An aspartate sits in a loop of the SnoaL-like domain-containing protein from Bacillota, placing a negative charge right beside a phenylalanine. This protein is our target, and the binder is an antibody Fv with a heavy and a light chain. All structures and binding outcomes here are computed, not measured.

Target sequence: METSLLPKVIQHFITAANKPDPDAYVNCFSEDAIVHDEGKEWAGKAAISKWSAGHHFSVHITLEPEQHKEHEGETIVAFKVDGDFDKTGLPDPLYLDFYFQLRDDKIKQLAIRLSTGWT

Starting design: VH: QVQLVQSGAEVKKPGASVKVSCKASGYTFALNPINWMRQAPGQGLEWMGWINPLFRLTKYADKFQGRVTFTLDTSISTAYMELSRLRSDDTAVYYCARKAPGPGGPLDYWGQGTLVTVSS VL: DVVMTQSPLSLPVTLGQPASISCRSSQSVLRSDGINALHWYLQKPGQSPQLLIYKASNRASGVPDRFSGSGSGTDFTLKISRVEAEDVGVYYCMQNFTHPFTFGQGTKLEIK

Backbone model:
Amino acid sequence: METSLLPKVIQHFITAANKPDPDAYVNCFSEDAIVHDEGKEWAGKAAISKWSAGHHFSVHITLEPEQHKEHEGETIVAFKVDGDFDKTGLPDPLYLDFYFQLRDDKIKQLAIRLSTGWT
Amino acid sequence: QVQLVQSGAEVKKPGASVKVSCKASGYTFALNPINWMRQAPGQGLEWMGWINPLFRLTKYADKFQGRVTFTLDTSISTAYMELSRLRSDDTAVYYCARKAPGPGGPLDYWGQGTLVTVSS
Amino acid sequence: DVVMTQSPLSLPVTLGQPASISCRSSQSVLRSDGINALHWYLQKPGQSPQLLIYKASNRASGVPDRFSGSGSGTDFTLKISRVEAEDVGVYYCMQNFTHPFTFGQGTKLEIK
């Protein structure tokens, strides 16, 4: 997938996620940003930093962008996800869809869902 | 030093519920499923199911489906097993155990066990 | 369900002598990647089970080399080359090839 077609902040987010660079990752979010993951909310940069440390950086997640689309003001990216976690009960390979809402070149909202079909 | 520390023994009446905790330390909690087993007095080991911290996916043995619920609190690295509508034949020692990473991996570390006694 | 059948169920042994425990599964537990999803545990008196042998033949960390595992598919063996007093307890084989995961009945090893 050609990542240069994505909004700049999402390009920076992917780079920070994979480098890894936790500070650059969190700096992609606005001060009032919200992450929706597994039915929970993480509001504000301090909460998002804690969430990313626990759910991304501590388990060495990598995000390989596979496809993207724009839908109703959101940028949706399908990632192939890997890391140190055990995949019992999950598809292998694992695909997650990241729903980005952007404001002022920052991520205002991020929702993460298990991918169910990009054909 | 991987360690799983379970909550203390419980005495319950038939029809009640019990919730056993399993606190993990010495590894990154999100990396490994937690399995639950039980052992009735003088009996062998019986698998009840597992929970994977990633997306909180669960699998329950059919025998317990509808009566058992596995949950997690990842902020304190703790897994929970709740068994409802208890009967006298639910009297057992309940164990949690970590699945080692990778396909076909064993249950490599076990909690100390929690005795649950169900009596009128 | 995959039934795990251990033999013998009671195993009195003289100190320093060898011991052998059989575990047979009602269907193959050999995965397509060549891994036998068969593991051995020891439950010492008053303790929780502890891992001895994983994937049929690999010793867990800290397990003495007098313990060995062998077999594939449906027939598995745990051997102790020289039994020591600390080996007393109940030995279980376990499969996690398919749900529900199942244990053998246990083999109680005692010093006679």

Residues are numbered sequentially along each chain, not by an antibody scheme. Each variant is compared with the current lead, initially the starting design.

## Heavy K99Q

Heavy K99, in CDR-H3, has no assignable contacts because the starting design lacks a reliable placement on the target. Glutamine removes its charge. Is predicted binding stronger or weaker?

Weaker, so lysine stays. The variant's placement is also uncertain, leaving no contacts to explain the decline.

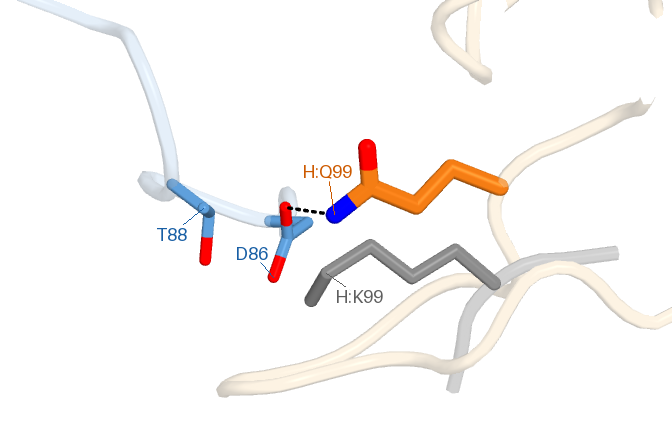
Heavy K99Q is shown with the old side chain in gray, the new one in orange, and target D86 and T88 in blue. Only one of the repeated predictions is pictured each time, with dashes for its possible hydrogen bonds; the discussion ignores those that don't recur across predictions.

## Heavy T28I

Heavy T28, in CDR-H1 and likewise without dependable contacts, becomes a nonpolar isoleucine. Should you expect a boost in binding?

No, expect about the same, and threonine remains. The modelled complex is still too uncertain to interpret.

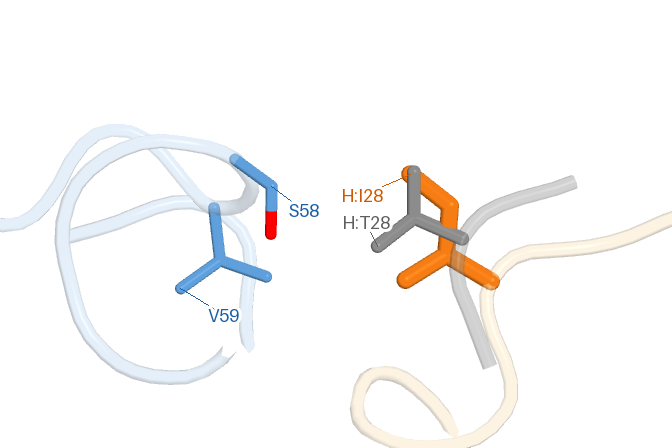
Heavy T28I is shown with target S58 and V59.

## Heavy P33N

Asparagine replaces heavy P33, another CDR-H1 residue whose partners are unresolved. True or false: predicted binding falls below that of the current lead?

False; it improves, and this variant takes the lead. The complex now has a credible arrangement, in which heavy N33 rests against target D86 and hydrogen-bonds to it through its own backbone. Proline has no backbone NH to donate, which may explain the gain.

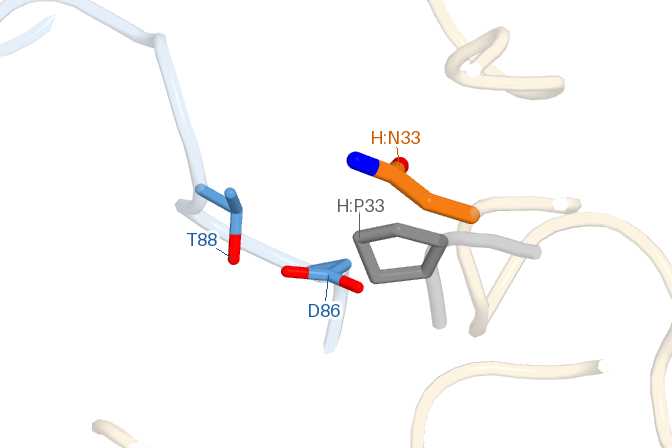
Heavy P33N is shown with target D86 and T88.

## Heavy L31K

In CDR-H1, heavy L31 lies against target V59 and D84 and shares a backbone-to-backbone hydrogen bond with target D86. Which word fits predicted binding with lysine here, stronger or weaker?

Stronger, and the substitution is kept. The contacts are unchanged, so they do not explain it, though a positive charge plausibly suits the acidic target D84 and D86.

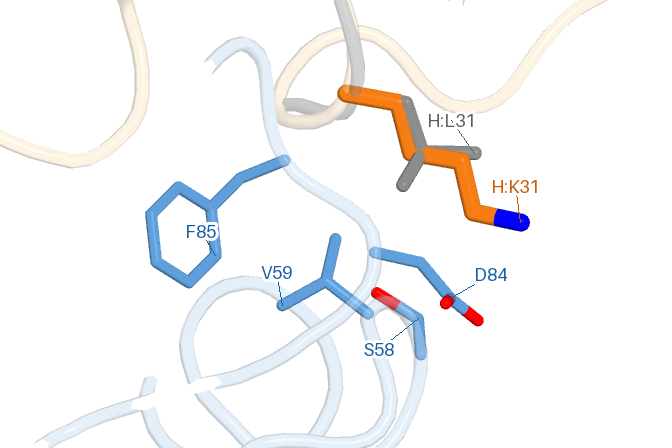
Heavy L31K is shown with target S58, V59, D84 and F85.

## Heavy N33R

Heavy N33 touches target D86 and holds it with a backbone hydrogen bond. Should you expect a positively charged arginine to boost binding?

No, expect a steep decline, so asparagine stays. The binder no longer has a reliable placement. Arginine is probably too bulky for this spot, however attractive its charge.

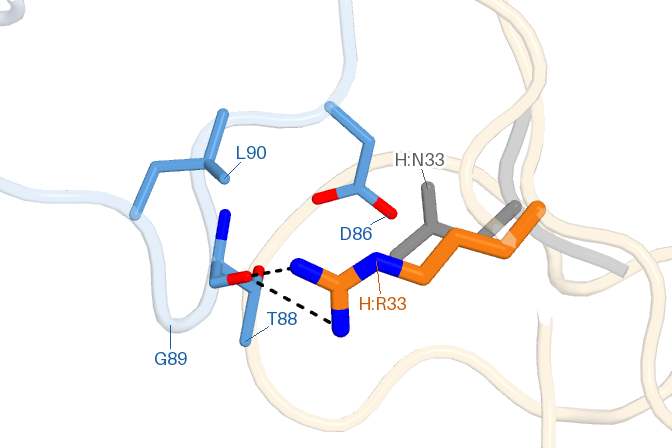
Heavy N33R is shown with target D86, T88, G89 and L90.

## Heavy P101L

Heavy P101, in CDR-H3, makes no lasting contact with the target. True or false: with leucine here, the binder is predicted to bind less well than the current lead?

False; it is predicted to bind better, and leucine is carried forward. Heavy L101 reaches target F85 and D86, likely adding nonpolar packing along a loop that the heavy chain already holds.

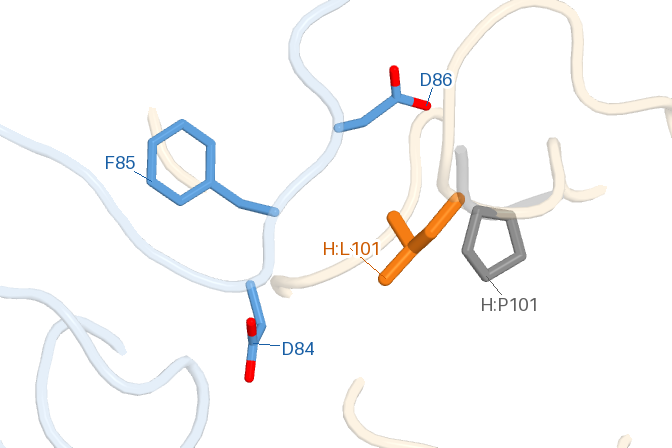
Heavy P101L is shown with target D84, F85 and D86.

## Heavy F55Y

Heavy F55, in CDR-H2, nestles among target F85, L90 and L94. Tyrosine adds a hydroxyl to its ring. Does modelled binding become stronger or weaker?

Weaker, so phenylalanine remains. Tyrosine keeps those neighbours and also touches target L96, on a strand. Burying a polar hydroxyl among hydrophobic side chains probably costs more than the added contact returns.

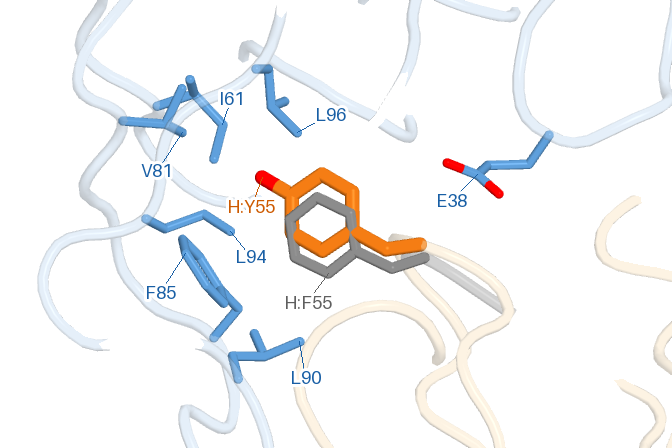
Heavy F55Y is shown with target residues including F85, L90, L94 and L96.

## Heavy N32D

Heavy N32, in CDR-H1, only grazes target D86. Should you expect aspartate, similar in shape but negatively charged, to improve binding?

No, expect a large drop, and the current lead stands. Heavy D32 has no consistent target contact, and neighbouring heavy N33 loses its backbone hydrogen bond to target D86. Repulsion between the two aspartates is the likely cause.

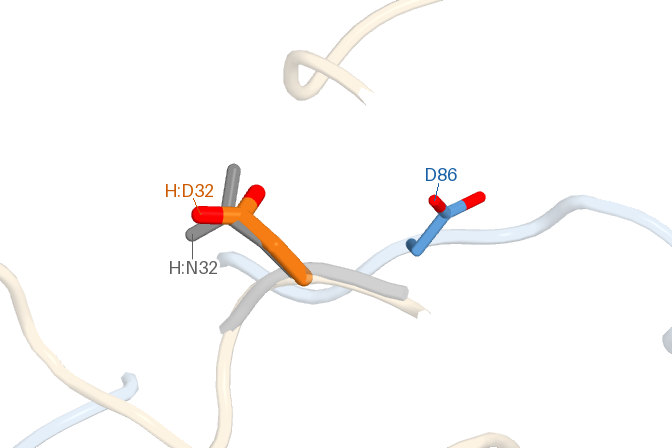
Heavy N32D is shown with target D86.

## Heavy N33R alongside L101

Arginine again replaces heavy N33, with its packing and backbone hydrogen bond to target D86, but the current lead now carries heavy L101. True or false: predicted binding suffers?

True, and by a wide margin, so asparagine is retained. Heavy R33 leans on target T88 and hydrogen-bonds to its backbone in place of engaging D86. Meanwhile, heavy K31 loses target V59, and heavy W50 loses target T88 and G89. Accommodating the long side chain seems to disturb the surrounding interface.

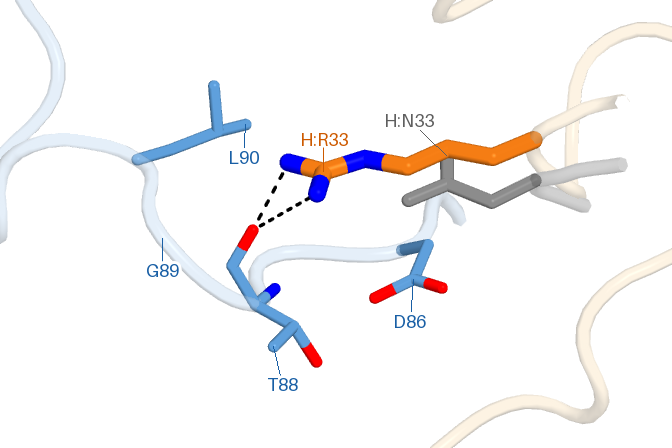
Heavy N33R is shown with target loop residues D86, T88, G89 and L90.

## Heavy A30F

Heavy A30, in CDR-H1, just brushes the helical target residues G54 and V59. With a much larger phenylalanine, is predicted binding stronger or weaker?

Stronger, making this variant the current lead. The ring settles against target G54 and H55. Glycine has no side chain, so it probably leaves a surface that phenylalanine can cover and alanine can hardly reach.

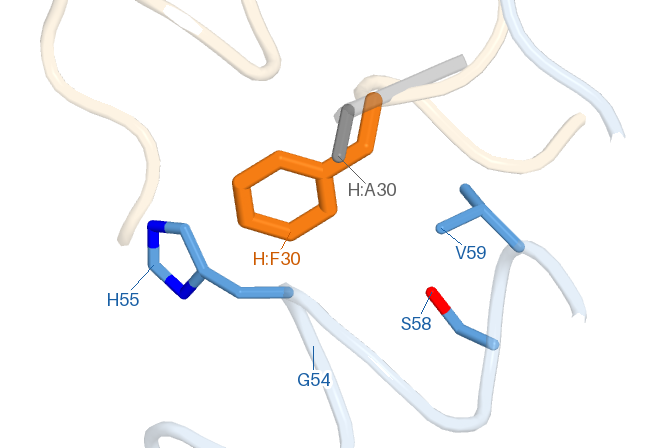
Heavy A30F is shown with target G54, H55, S58 and V59.

## Heavy R56N

Heavy R56, in CDR-H2, presses against target E38 and forms a salt bridge with it, while lying near the positive target K40. Should you expect neutral asparagine to boost binding?

Yes, a boost is predicted, and the substitution joins the current lead. Heavy N56 still touches target E38, without the salt bridge. Relief from repulsion by target K40 may outweigh that loss, so judge a charge by all its neighbours.

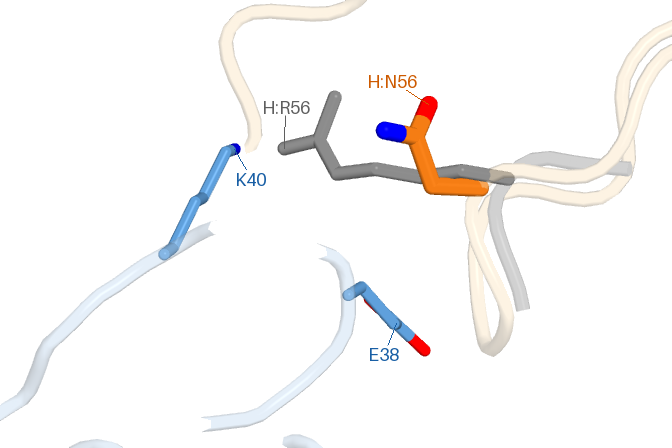
Heavy R56N is shown with target E38 and K40.

## Heavy N56S

Heavy N56, resting against target E38, now becomes a smaller serine. True or false: the binder is no longer predicted to bind as well as the current lead?

False; predicted binding is about equal, and asparagine stays. Serine trades the packing for a hydrogen bond to target E38. Both residues are polar and uncharged, consistent with the idea that arginine's charge is a liability here.

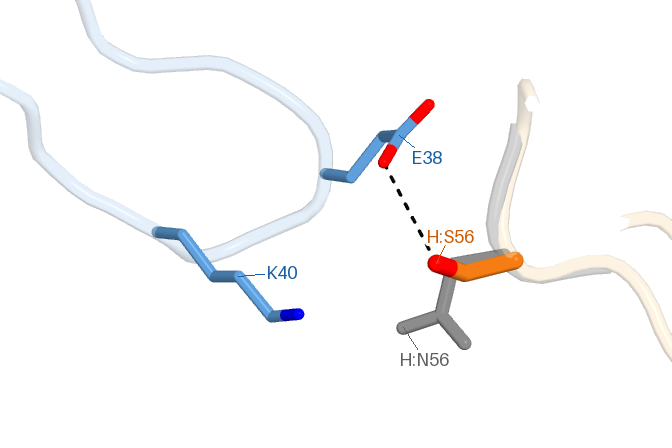
Heavy N56S is shown with target E38 and K40.

## Heavy F55N

In the current lead, heavy F55 contacts target F85, L90 and L94, and its backbone hydrogen-bonds to target E38. Which word describes predicted binding with asparagine here, stronger or weaker?

Weaker by far, so phenylalanine is kept. Heavy N55 only skims target E38 and L90, and heavy N56 loses its packing against E38. Together with the tyrosine variant, this suggests that the patch favors a large, wholly nonpolar side chain.

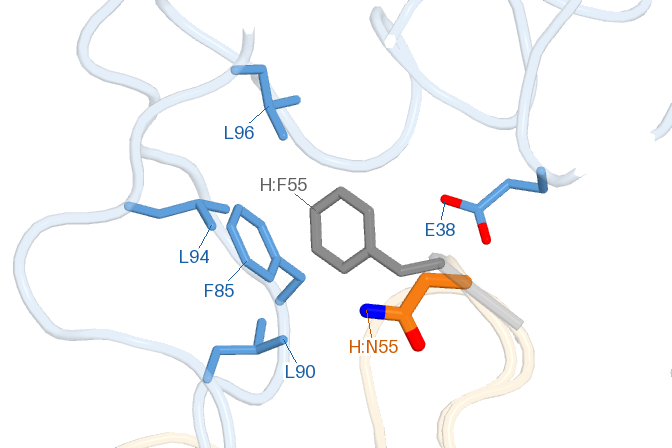
Heavy F55N is shown with target E38, F85, L90, L94 and L96.

## Heavy N52I

Heavy N52, in CDR-H2, hydrogen-bonds to the backbone of target D86. Should you expect hydrophobic isoleucine to boost binding?

No, expect a decline, which leaves the current lead in place. Heavy I52 meets target G89 and L90, heavy N33 hydrogen-bonds to the backbone of target T88, and heavy K99 gains packing and a hydrogen bond with T88. However, the original hydrogen bond disappears, heavy N33 loses both its bond and its packing with target D86, and heavy W50 parts from target T88. The new contacts apparently cannot make up for a poorer hold on D86.

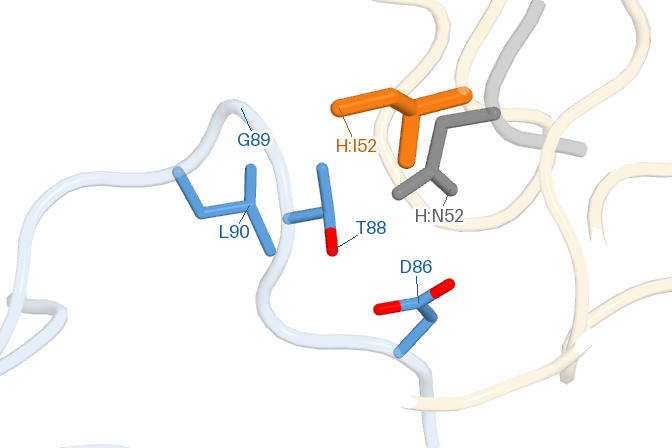
Heavy N52I is shown with target D86, T88, G89 and L90.

## The overall best design

The best design in the series carries heavy A30F/L31K/P33N/R56N/P101L, with the light chain unchanged. It is predicted to bind far better than the start, and its interface is modelled with confidence.

Final design: VH: QVQLVQSGAEVKKPGASVKVSCKASGYTFFKNNINWMRQAPGQGLEWMGWINPLFNLTKYADKFQGRVTFTLDTSISTAYMELSRLRSDDTAVYYCARKALGPGGPLDYWGQGTLVTVSS VL: DVVMTQSPLSLPVTLGQPASISCRSSQSVLRSDGINALHWYLQKPGQSPQLLIYKASNRASGVPDRFSGSGSGTDFTLKISRVEAEDVGVYYCMQNFTHPFTFGQGTKLEIK

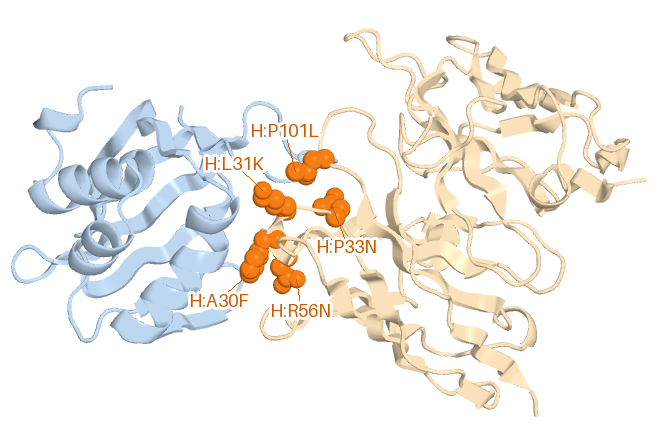
The whole final complex is shown with the target in pale blue, the binder in pale orange, and side chains that differ from the start as orange spheres.

## What does this target want from a binder?

The predictions favor a heavy chain that surrounds target D86. Heavy K31 and N33 hydrogen-bond to it through their backbones, heavy N52 bonds to its backbone, and heavy K99 supplies a salt bridge. That points to lysines at heavy 31 and 99 and compact asparagines at heavy 33 and 52.

Around this polar centre, they favor nonpolar packing: heavy F55 against target F85, L90 and L94, heavy L101 against target F85 and D86, and heavy F30 against target G54 and H55. Heavy W50 covers target T88 and G89, and heavy L54 meets target H55, V59 and F85, though no variant tests either. Heavy T28 touches target S58. Beside target E38 and K40, a small, neutral, polar residue suits heavy 56.

The predictions argue against proline or arginine at heavy 33, a negative charge at heavy 32, polar groups at heavy 55, arginine at heavy 56, and extra packing that comes at the expense of hydrogen bonds to target D86.